# Reshaping a nanobody against a BrnT family toxin

The starting design was a 116-residue nanobody set against a strand and adjoining loop of its target, a bacterial BrnT family toxin.

Target sequence: MRIRWHEPKRQQVLSQRQIDVAQLDELFELPYIEDQRNDDPEQYRVIGFAGGRLVSFIIEYREDQFGDFVWVVTAWHATLQEQRAYEREVY

Starting nanobody: QLQLVESGGGLVQAGGSMRLSCAASGSILVFPMGWHRQAPGKQRELVAAITGGFTEYDDSVKGRFTISRDNTKNTVYLQMNSLKVEDTAVYYCARRRPGTREYGYWGQGTQVTVSS

In silico complex, binder last:
């Protein structure tokens, strides 16, 4: 699975929130939920475990000359509402 | 290896109801699931999708079809009410590939025929 990001944004999120957006691949291997956040640009929120914590990512599904990849926009620790949504659907 | 098996299709009169089932041999909890249909001479189209309790519906079925999941039976359902002749199609259950919007794991399909 190809996952890409803007490196300055990755460093910002890591320093401010202690979340490494590169860990999104862990999320896709565990239970997660997804909904569409925005139509233009088309962005999705995925909520699942990465780095041992429940995290929300904003992503885009993109394509380049080598095929499909996921672009990570940002991430934050799941809010209380997001945690409740995850628990209701996964547990 | 994931195997998906649809059941519950058949012949029904317009205005009637039917429930399709999609039983999985492997876990479906971790990935978005969807029901697609393909009418004769048409392209396969997504009719309903479910991801962690969030659902999406094609406009042509919104309010009439309901997708649901029973995690204890590892099964996804499609409840179809107020059926129309134009709902006649082969219905496929599918799982999305991780990290894409593409469906990559397909069942064999079940025929739904709506007669007037």
């Amino acid at each position: 699975m190809r996952i890409r990001w803007h490196e300055p944004k990755r460093q910002q999120v890591l320093s401010q929130r202690q979340i490494d957006v590169a860990q999104l691949d862990e999320l896709f291997e565990l239970p997660y939920i997804e909904d569409q956040r925005n139509d233009d640009p088309e962005q999705y929120r995925v909520i699942g475990f990465a780095g041992g914590r429940l995290v929300s990512f904003i992503i885009e599904y993109r394509e380049d000359q080598f095929g499909d990849f996921v672009w990570v926009v940002t991430a934050w620790h799941a809010t209380l509402q997001e945690q409740r949504a995850y628990e209701r659907e996964v547990y | 290896q994931l195997q998906l098996v649809e059941s519950g299709g058949g012949l029904v009169q317009a205005g009637g109801s039917m429930r399709l089932s999609c039983a999985a041999s492997g876990s479906i909890l971790v990935f978005p699931m969807g029901w697609h249909r393909q009418a004769p001479g048409k392209q396969r189209e997504l009719v309903a999708a479910i991801t962690g309790g969030f659902t999406e519906y094609d406009d042509s079925v919104k309010g009439r079809f309901t997708i649901s999941r029973d995690n204890t039976k590892n099964t996804v359902y499609l409840q179809m009410n107020s059926l129309k002749v134009e709902d006649t199609a082969v219905y496929y259950c599918a799982r999305r590939r991780p990290g894409t919007r593409e469906y990559g794991y397909w069942g064999q399909g079940t025929q739904v025929t709506v007669s007037s």

Every structure and effect on binding here came from computation, not experiment. Numbering is sequential along each chain and follows no antibody scheme.

All three binding loops took part. In CDR1, V30 rested on the target's loop residue P31, while F31 and P32 lay against the target's Y32. In CDR2, T51 and F54 covered the target strand from I33 to D35. In CDR3, R96 and R101 both formed salt bridges with the target's E34 and contacted its Y61, with R101 also reaching the target's Y44. The binder's E102 sat near another negative charge, the target's D68.

## G53P and R97I

The paired replacements G53P and R97I were predicted to enhance affinity. In CDR2, glycine had only grazed the target's helical E89, whereas proline packed against it, and the binder's F54 gained contact with the target's E34. Proline adds a compact surface and may also have stiffened the loop. Position 97 in CDR3 had no steady contact before or after, though this variant alone could not apportion the credit. It became the current lead.

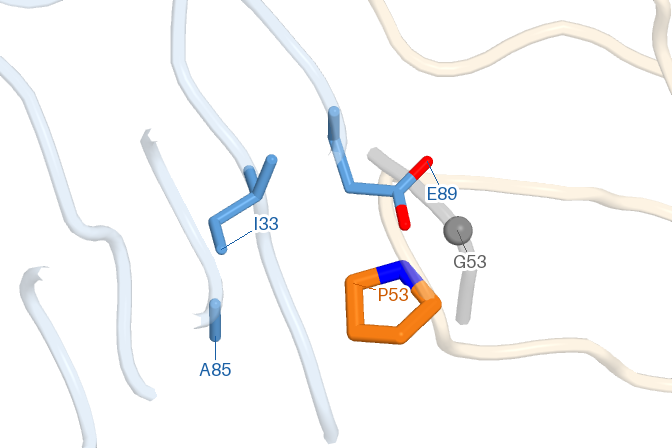
G53P near the target's I33, A85 and E89, with the old side chain in gray, the new one in orange and target residues in blue. Throughout, dashed lines are the polar contacts of just the one model drawn; the text goes by what most predictions agree on, which may be fewer bonds.

## T51S

With T51S, binding to the target rose, per the model. Both side chains carry a hydroxyl, and both residues hydrogen-bonded to the backbone of the target's E34, although threonine's packing there was lost. Shedding a methyl group may have let CDR2 sit more comfortably against the strand. Serine was carried forward.

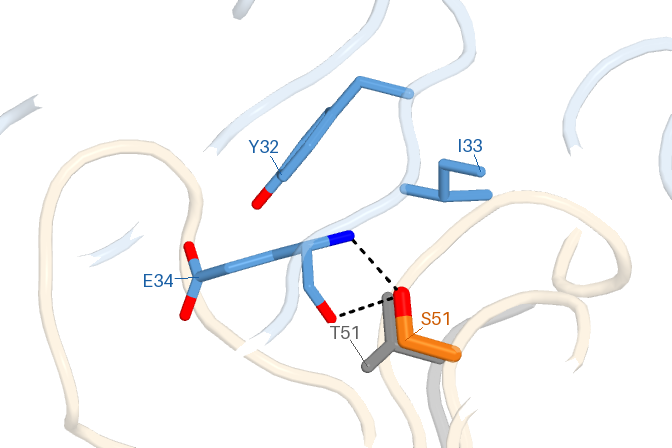
T51S beside the target's Y32, I33 and E34.

## F54V and R101G

As a result of F54V and R101G, predicted affinity fell sharply, and the nanobody adopted a different pose. F54 had covered the target's I33 and D35, while valine merely brushed its M1. Glycine gave up R101's salt bridge to the target's E34 and its packing against Y44 and Y61. Either loss could have been decisive, and neither replacement was kept.

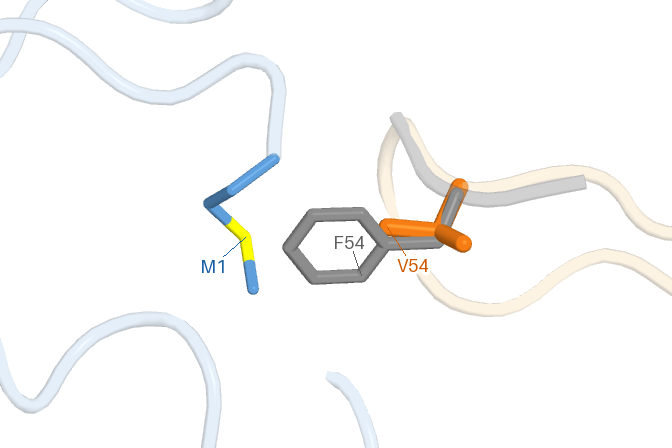
F54V near the target's M1, with the old binder laid onto the new pose.

## P32H

The P32H change seemed to hurt badly in the model. Histidine still lay against the target's Y32 and even added a hydrogen bond to its backbone. Its CDR1 neighbors suffered, however: V30 lost the target's P31, and F31 lost the target's L30 and Y32 while picking up E89. The larger ring probably displaced the loop. The current lead stood.

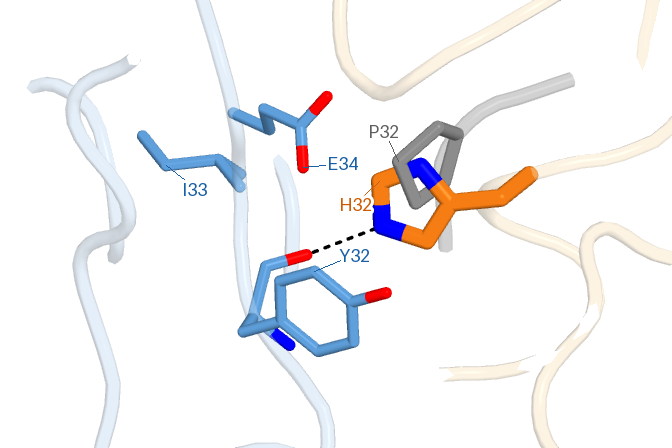
P32H beside the target's Y32, I33 and E34.

## P53L

P53L was computed to be strongly affinity-reducing. In the current lead, proline rested on A85 of the target's helix, and leucine met the target's R88 instead. Hydrophobic character alone was apparently insufficient, perhaps because leucine is longer and does not restrain the backbone as proline does. Proline stayed.

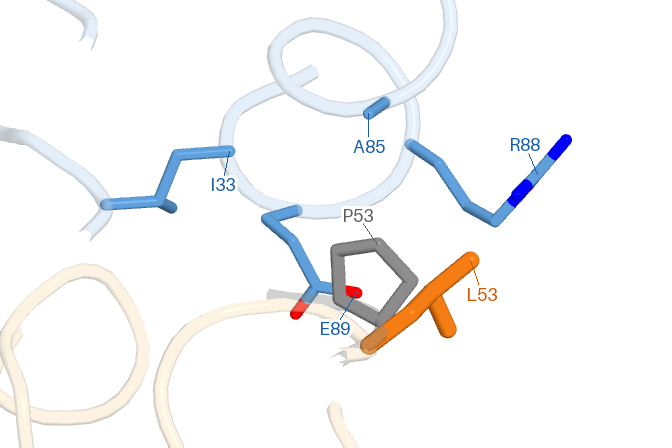
P53L among the target's I33, A85, R88 and E89.

## P32N and T100F

When P32N and T100F were tried together, modelled binding rose. Asparagine traded proline's packing on the target's Y32 for a hydrogen bond to that residue's backbone. In CDR3, threonine had scarcely reached the target's Y61, while phenylalanine lay against its D68. The framework's R69 also gained a hydrogen bond to the backbone of the target's E89, although CDR1 lost contacts with the target's L30 and P31.

Histidine had made a similar bond to the target's Y32 and fared poorly, so asparagine's smaller size, the new phenylalanine or both may have made the difference. Both joined the current lead.

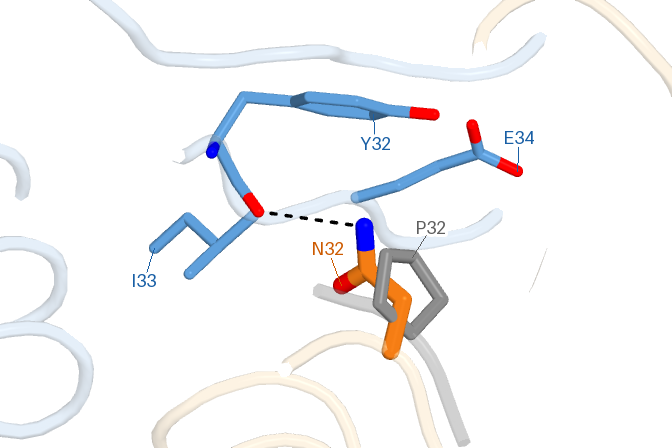
P32N beside the target's Y32, I33 and E34.

## S51K

After S51K, predicted affinity decreased steeply. Lysine lost serine's hydrogen bond to the backbone of the target's E34 and hardly touched that residue. Contacts along the target's helix were reshuffled too, with the framework's N71 losing a hydrogen bond to the backbone of the target's R88. A long, charged side chain seems a poor fit so close to the strand. Serine remained.

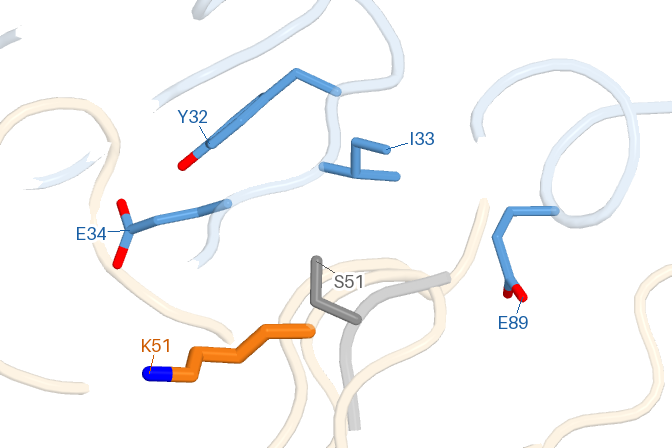
S51K with the target's Y32, I33, E34 and E89.

## F31L

The F31L change appeared to help predicted binding. Leucine kept phenylalanine's contacts with the target's P31 and E89 but let go of its Y32, which the binder's N32 now packed against. The binder's P53 also moved from the target's A85 to I33 and E89. A smaller hydrophobic residue may have given its neighbors room to settle. This variant became the current lead.

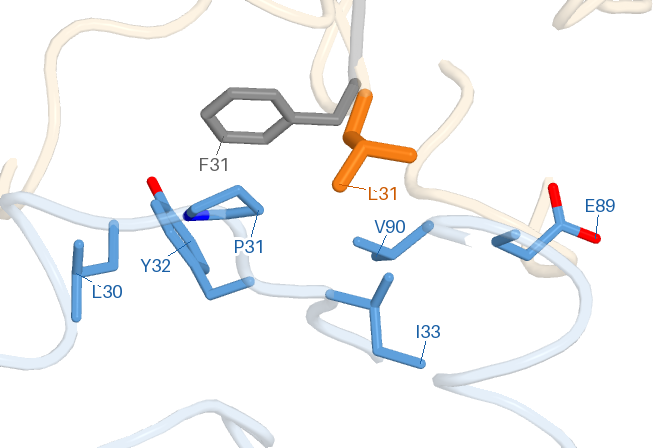
F31L among the target's P31, Y32, E89 and V90.

## P53F and G99Y

The prediction for P53F with G99Y was a large loss of affinity. Proline had nestled against the target's I33 and E89, and G99 in CDR3 had lightly skirted its M1, F28, Y32, Y61 and V70. The variant had no reliable pose, so its contacts could not explain the result, though either ring might have been too bulky. The pair was dropped.

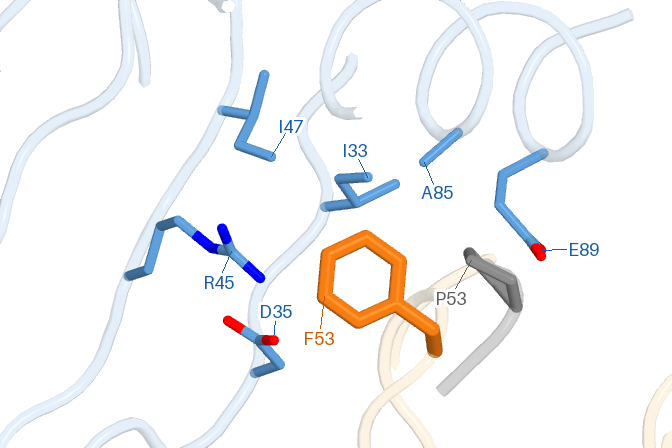
P53F with the target's I33, D35, R45, I47, A85 and E89.

## S51Y and G99W

With S51Y and G99W in place, binding dropped heavily, per the model, and the nanobody could not be placed with confidence. Tyrosine replaced the small serine bonded to the backbone of the target's E34, while tryptophan replaced a glycine already close to the target's F28, Y61 and V70. Crowding at either site is plausible but unproven. The current lead was unchanged.

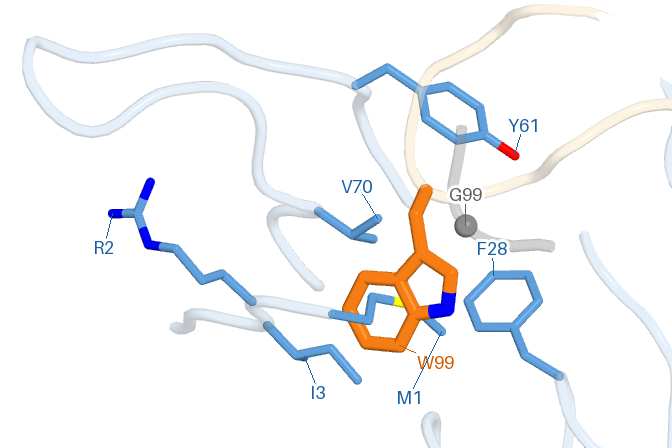
G99W near the target's M1, F28, Y61 and V70, with the variant laid onto the earlier design's pose.

## N32F and F54H

As a result of N32F and F54H, computed affinity decreased greatly. Phenylalanine at 32 spread across the target's Y32, I33 and E34 but lacked asparagine's hydrogen bond. Histidine at 54 made no lasting contact where F54 had covered the target's I33 to D35. The binder's S51 also lost its bond to the strand, and a new salt bridge from R101 to the target's E42 evidently did not compensate. Neither replacement was retained.

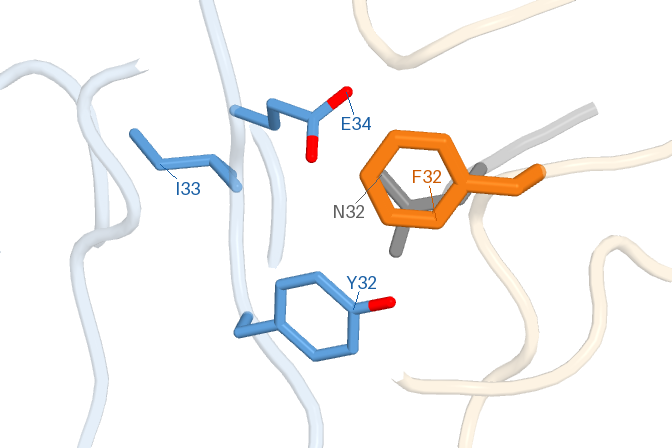
N32F beside the target's Y32, I33 and E34.

## G52Y and G99N

The combination of G52Y and G99N seemed to hurt predicted binding severely. G52 in CDR2 had just brushed the target's I33 and E89, and G99 had made similarly light contact around the target's Y61. No trustworthy pose emerged to show what happened. One or both sites may need glycine's small size or backbone freedom. Both glycines stayed.

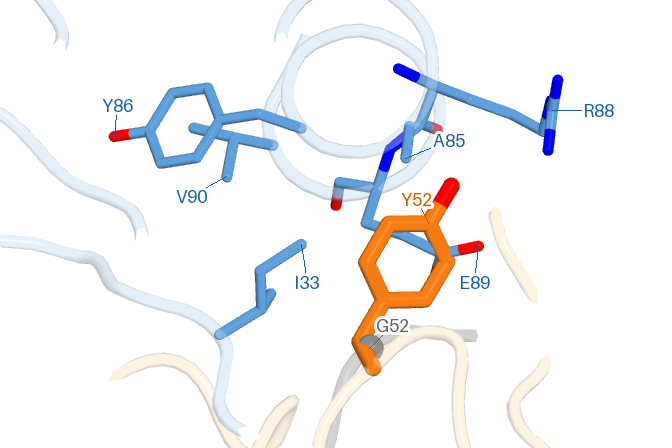
G52Y near the target's I33, A85, R88 and E89, with the variant laid onto the earlier design's pose.

## N32I

N32I came out as strongly affinity-reducing in the model. Isoleucine still touched the target's Y32, but its side chain cannot hydrogen-bond to the backbone there. The binder's L31 also lost the target's P31 and E89. This single replacement suggests that asparagine's amide mattered, although isoleucine's branched shape may also have disturbed CDR1. Asparagine was kept.

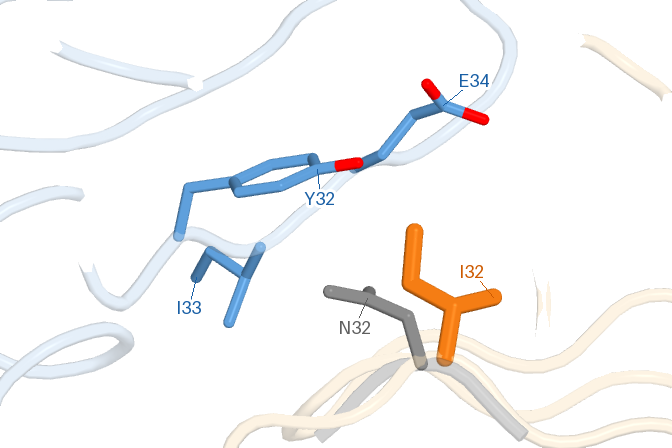
N32I beside the target's Y32, I33 and E34.

## E102Y

When E102Y was tried, modelled binding held roughly steady. Tyrosine removed the negative charge near the target's D68 but made only glancing contact with it, while the binder's P98 gained packing on the target's Y32. The apparent repulsion may have cost little to begin with. The current lead kept its glutamate.

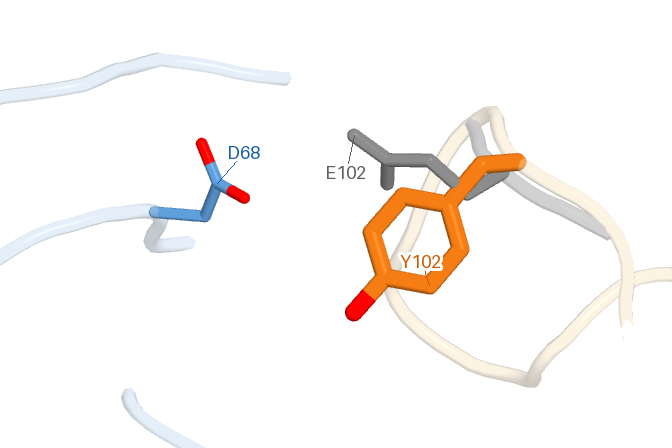
E102Y near the target's D68.

## L31R

Following L31R, predicted affinity decreased sharply. Arginine preserved leucine's contact with the target's P31 but lost the one with E89, forming no salt bridge despite the opposite charges. The binder's L29 also came away from the target's V90, and P53 from the target's I33. The site appears to favor hydrophobic packing, and leucine stayed.

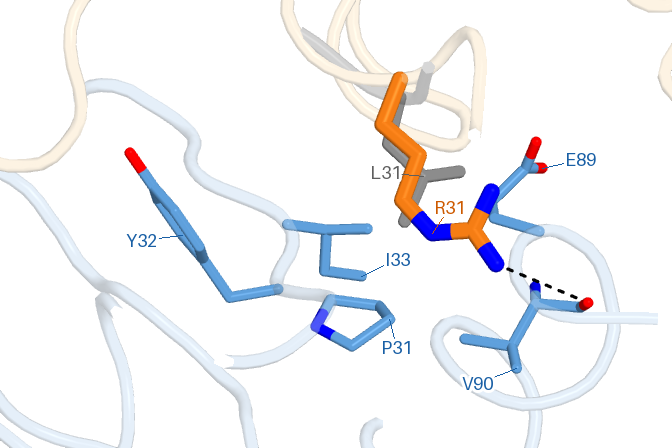
L31R among the target's P31, Y32, I33, E89 and V90.

## P53G

The P53G reversion seemed to do considerable harm to computed binding. Proline's packing on the target's I33 and E89 dwindled to a faint touch on E89, and the binder's F54 lost the target's E34. This mirrored the first variant while leaving I97 in place, supporting a contribution from proline itself. Proline was retained.

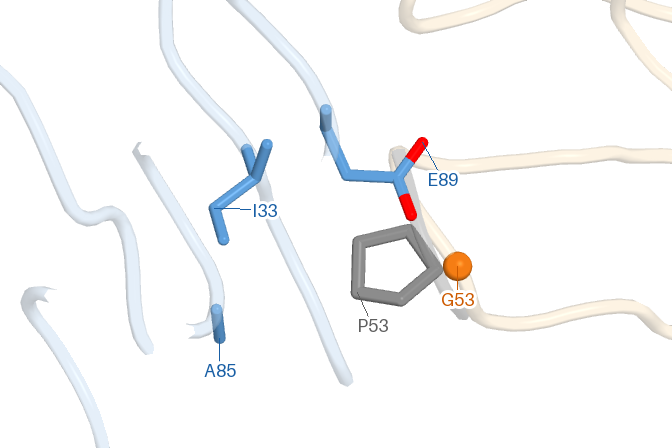
P53G near the target's I33, A85 and E89.

## G52E and P53Y

G52E with P53Y was predicted to reduce affinity greatly, and no dependable pose was found. Both original residues had faced the target's I33 and E89. Glutamate might have been repelled by that acidic side chain, and tyrosine might have crowded the site, but there were no reliable contacts to confirm either idea. Neither was adopted.

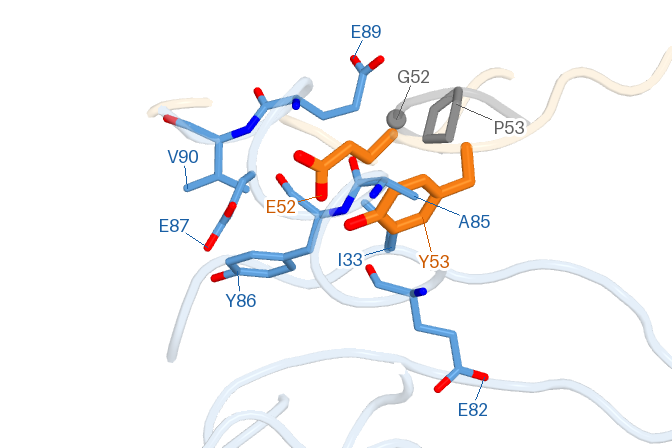
P53Y and G52E near the target's I33, A85, Y86 and E89, with the variant laid onto the earlier design's pose.

## The resulting design

The best design overall was the one reached with F31L, which also carried P32N, T51S, G53P, R97I and T100F. Its predicted binding was far better than the starting nanobody's, and its interface was modelled with confidence.

Final nanobody: QLQLVESGGGLVQAGGSMRLSCAASGSILVLNMGWHRQAPGKQRELVAAISGPFTEYDDSVKGRFTISRDNTKNTVYLQMNSLKVEDTAVYYCARRIPGFREYGYWGQGTQVTVSS

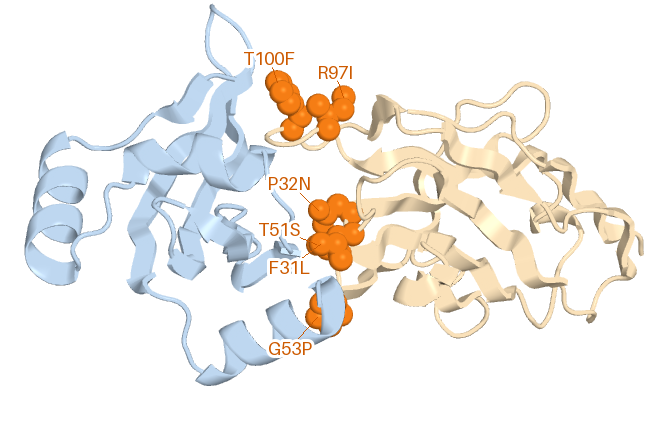
The whole final complex, with the target in pale blue, the binder in pale orange and side chains that differ from the start as orange spheres.

## What this target wants from a binder

The predictions favor a close fit along the target's P31 to D35, with small polar side chains bonding to its backbone. The binder's N32 did this at the target's Y32, and S51 at its E34. Around them, the favored residues were hydrophobic and specific in shape: leucine at 31 between the target's P31 and E89, proline at 53 between its I33 and E89, and phenylalanine at 54 along the strand.

In CDR3, R96 and R101 paired with the target's E34 and contacted its Y61, while P98 and F100 rested on the target's F28 and D68. The framework's R69 and N71 held the target's E89. These contacts look worth preserving, although neither they nor those of the binder's F54 were tested in isolation.

The predictions argue against larger or purely hydrophobic substitutes for the binder's N32, long side chains at 51, arginine at 31 and giving up proline at 53. Every variant that enlarged the binder's G52 or G99 lost a reliable pose, though always alongside another replacement. Removing the like charge at 102 made little difference. On this surface, the model generally preferred compact side chains that left their neighbors well seated.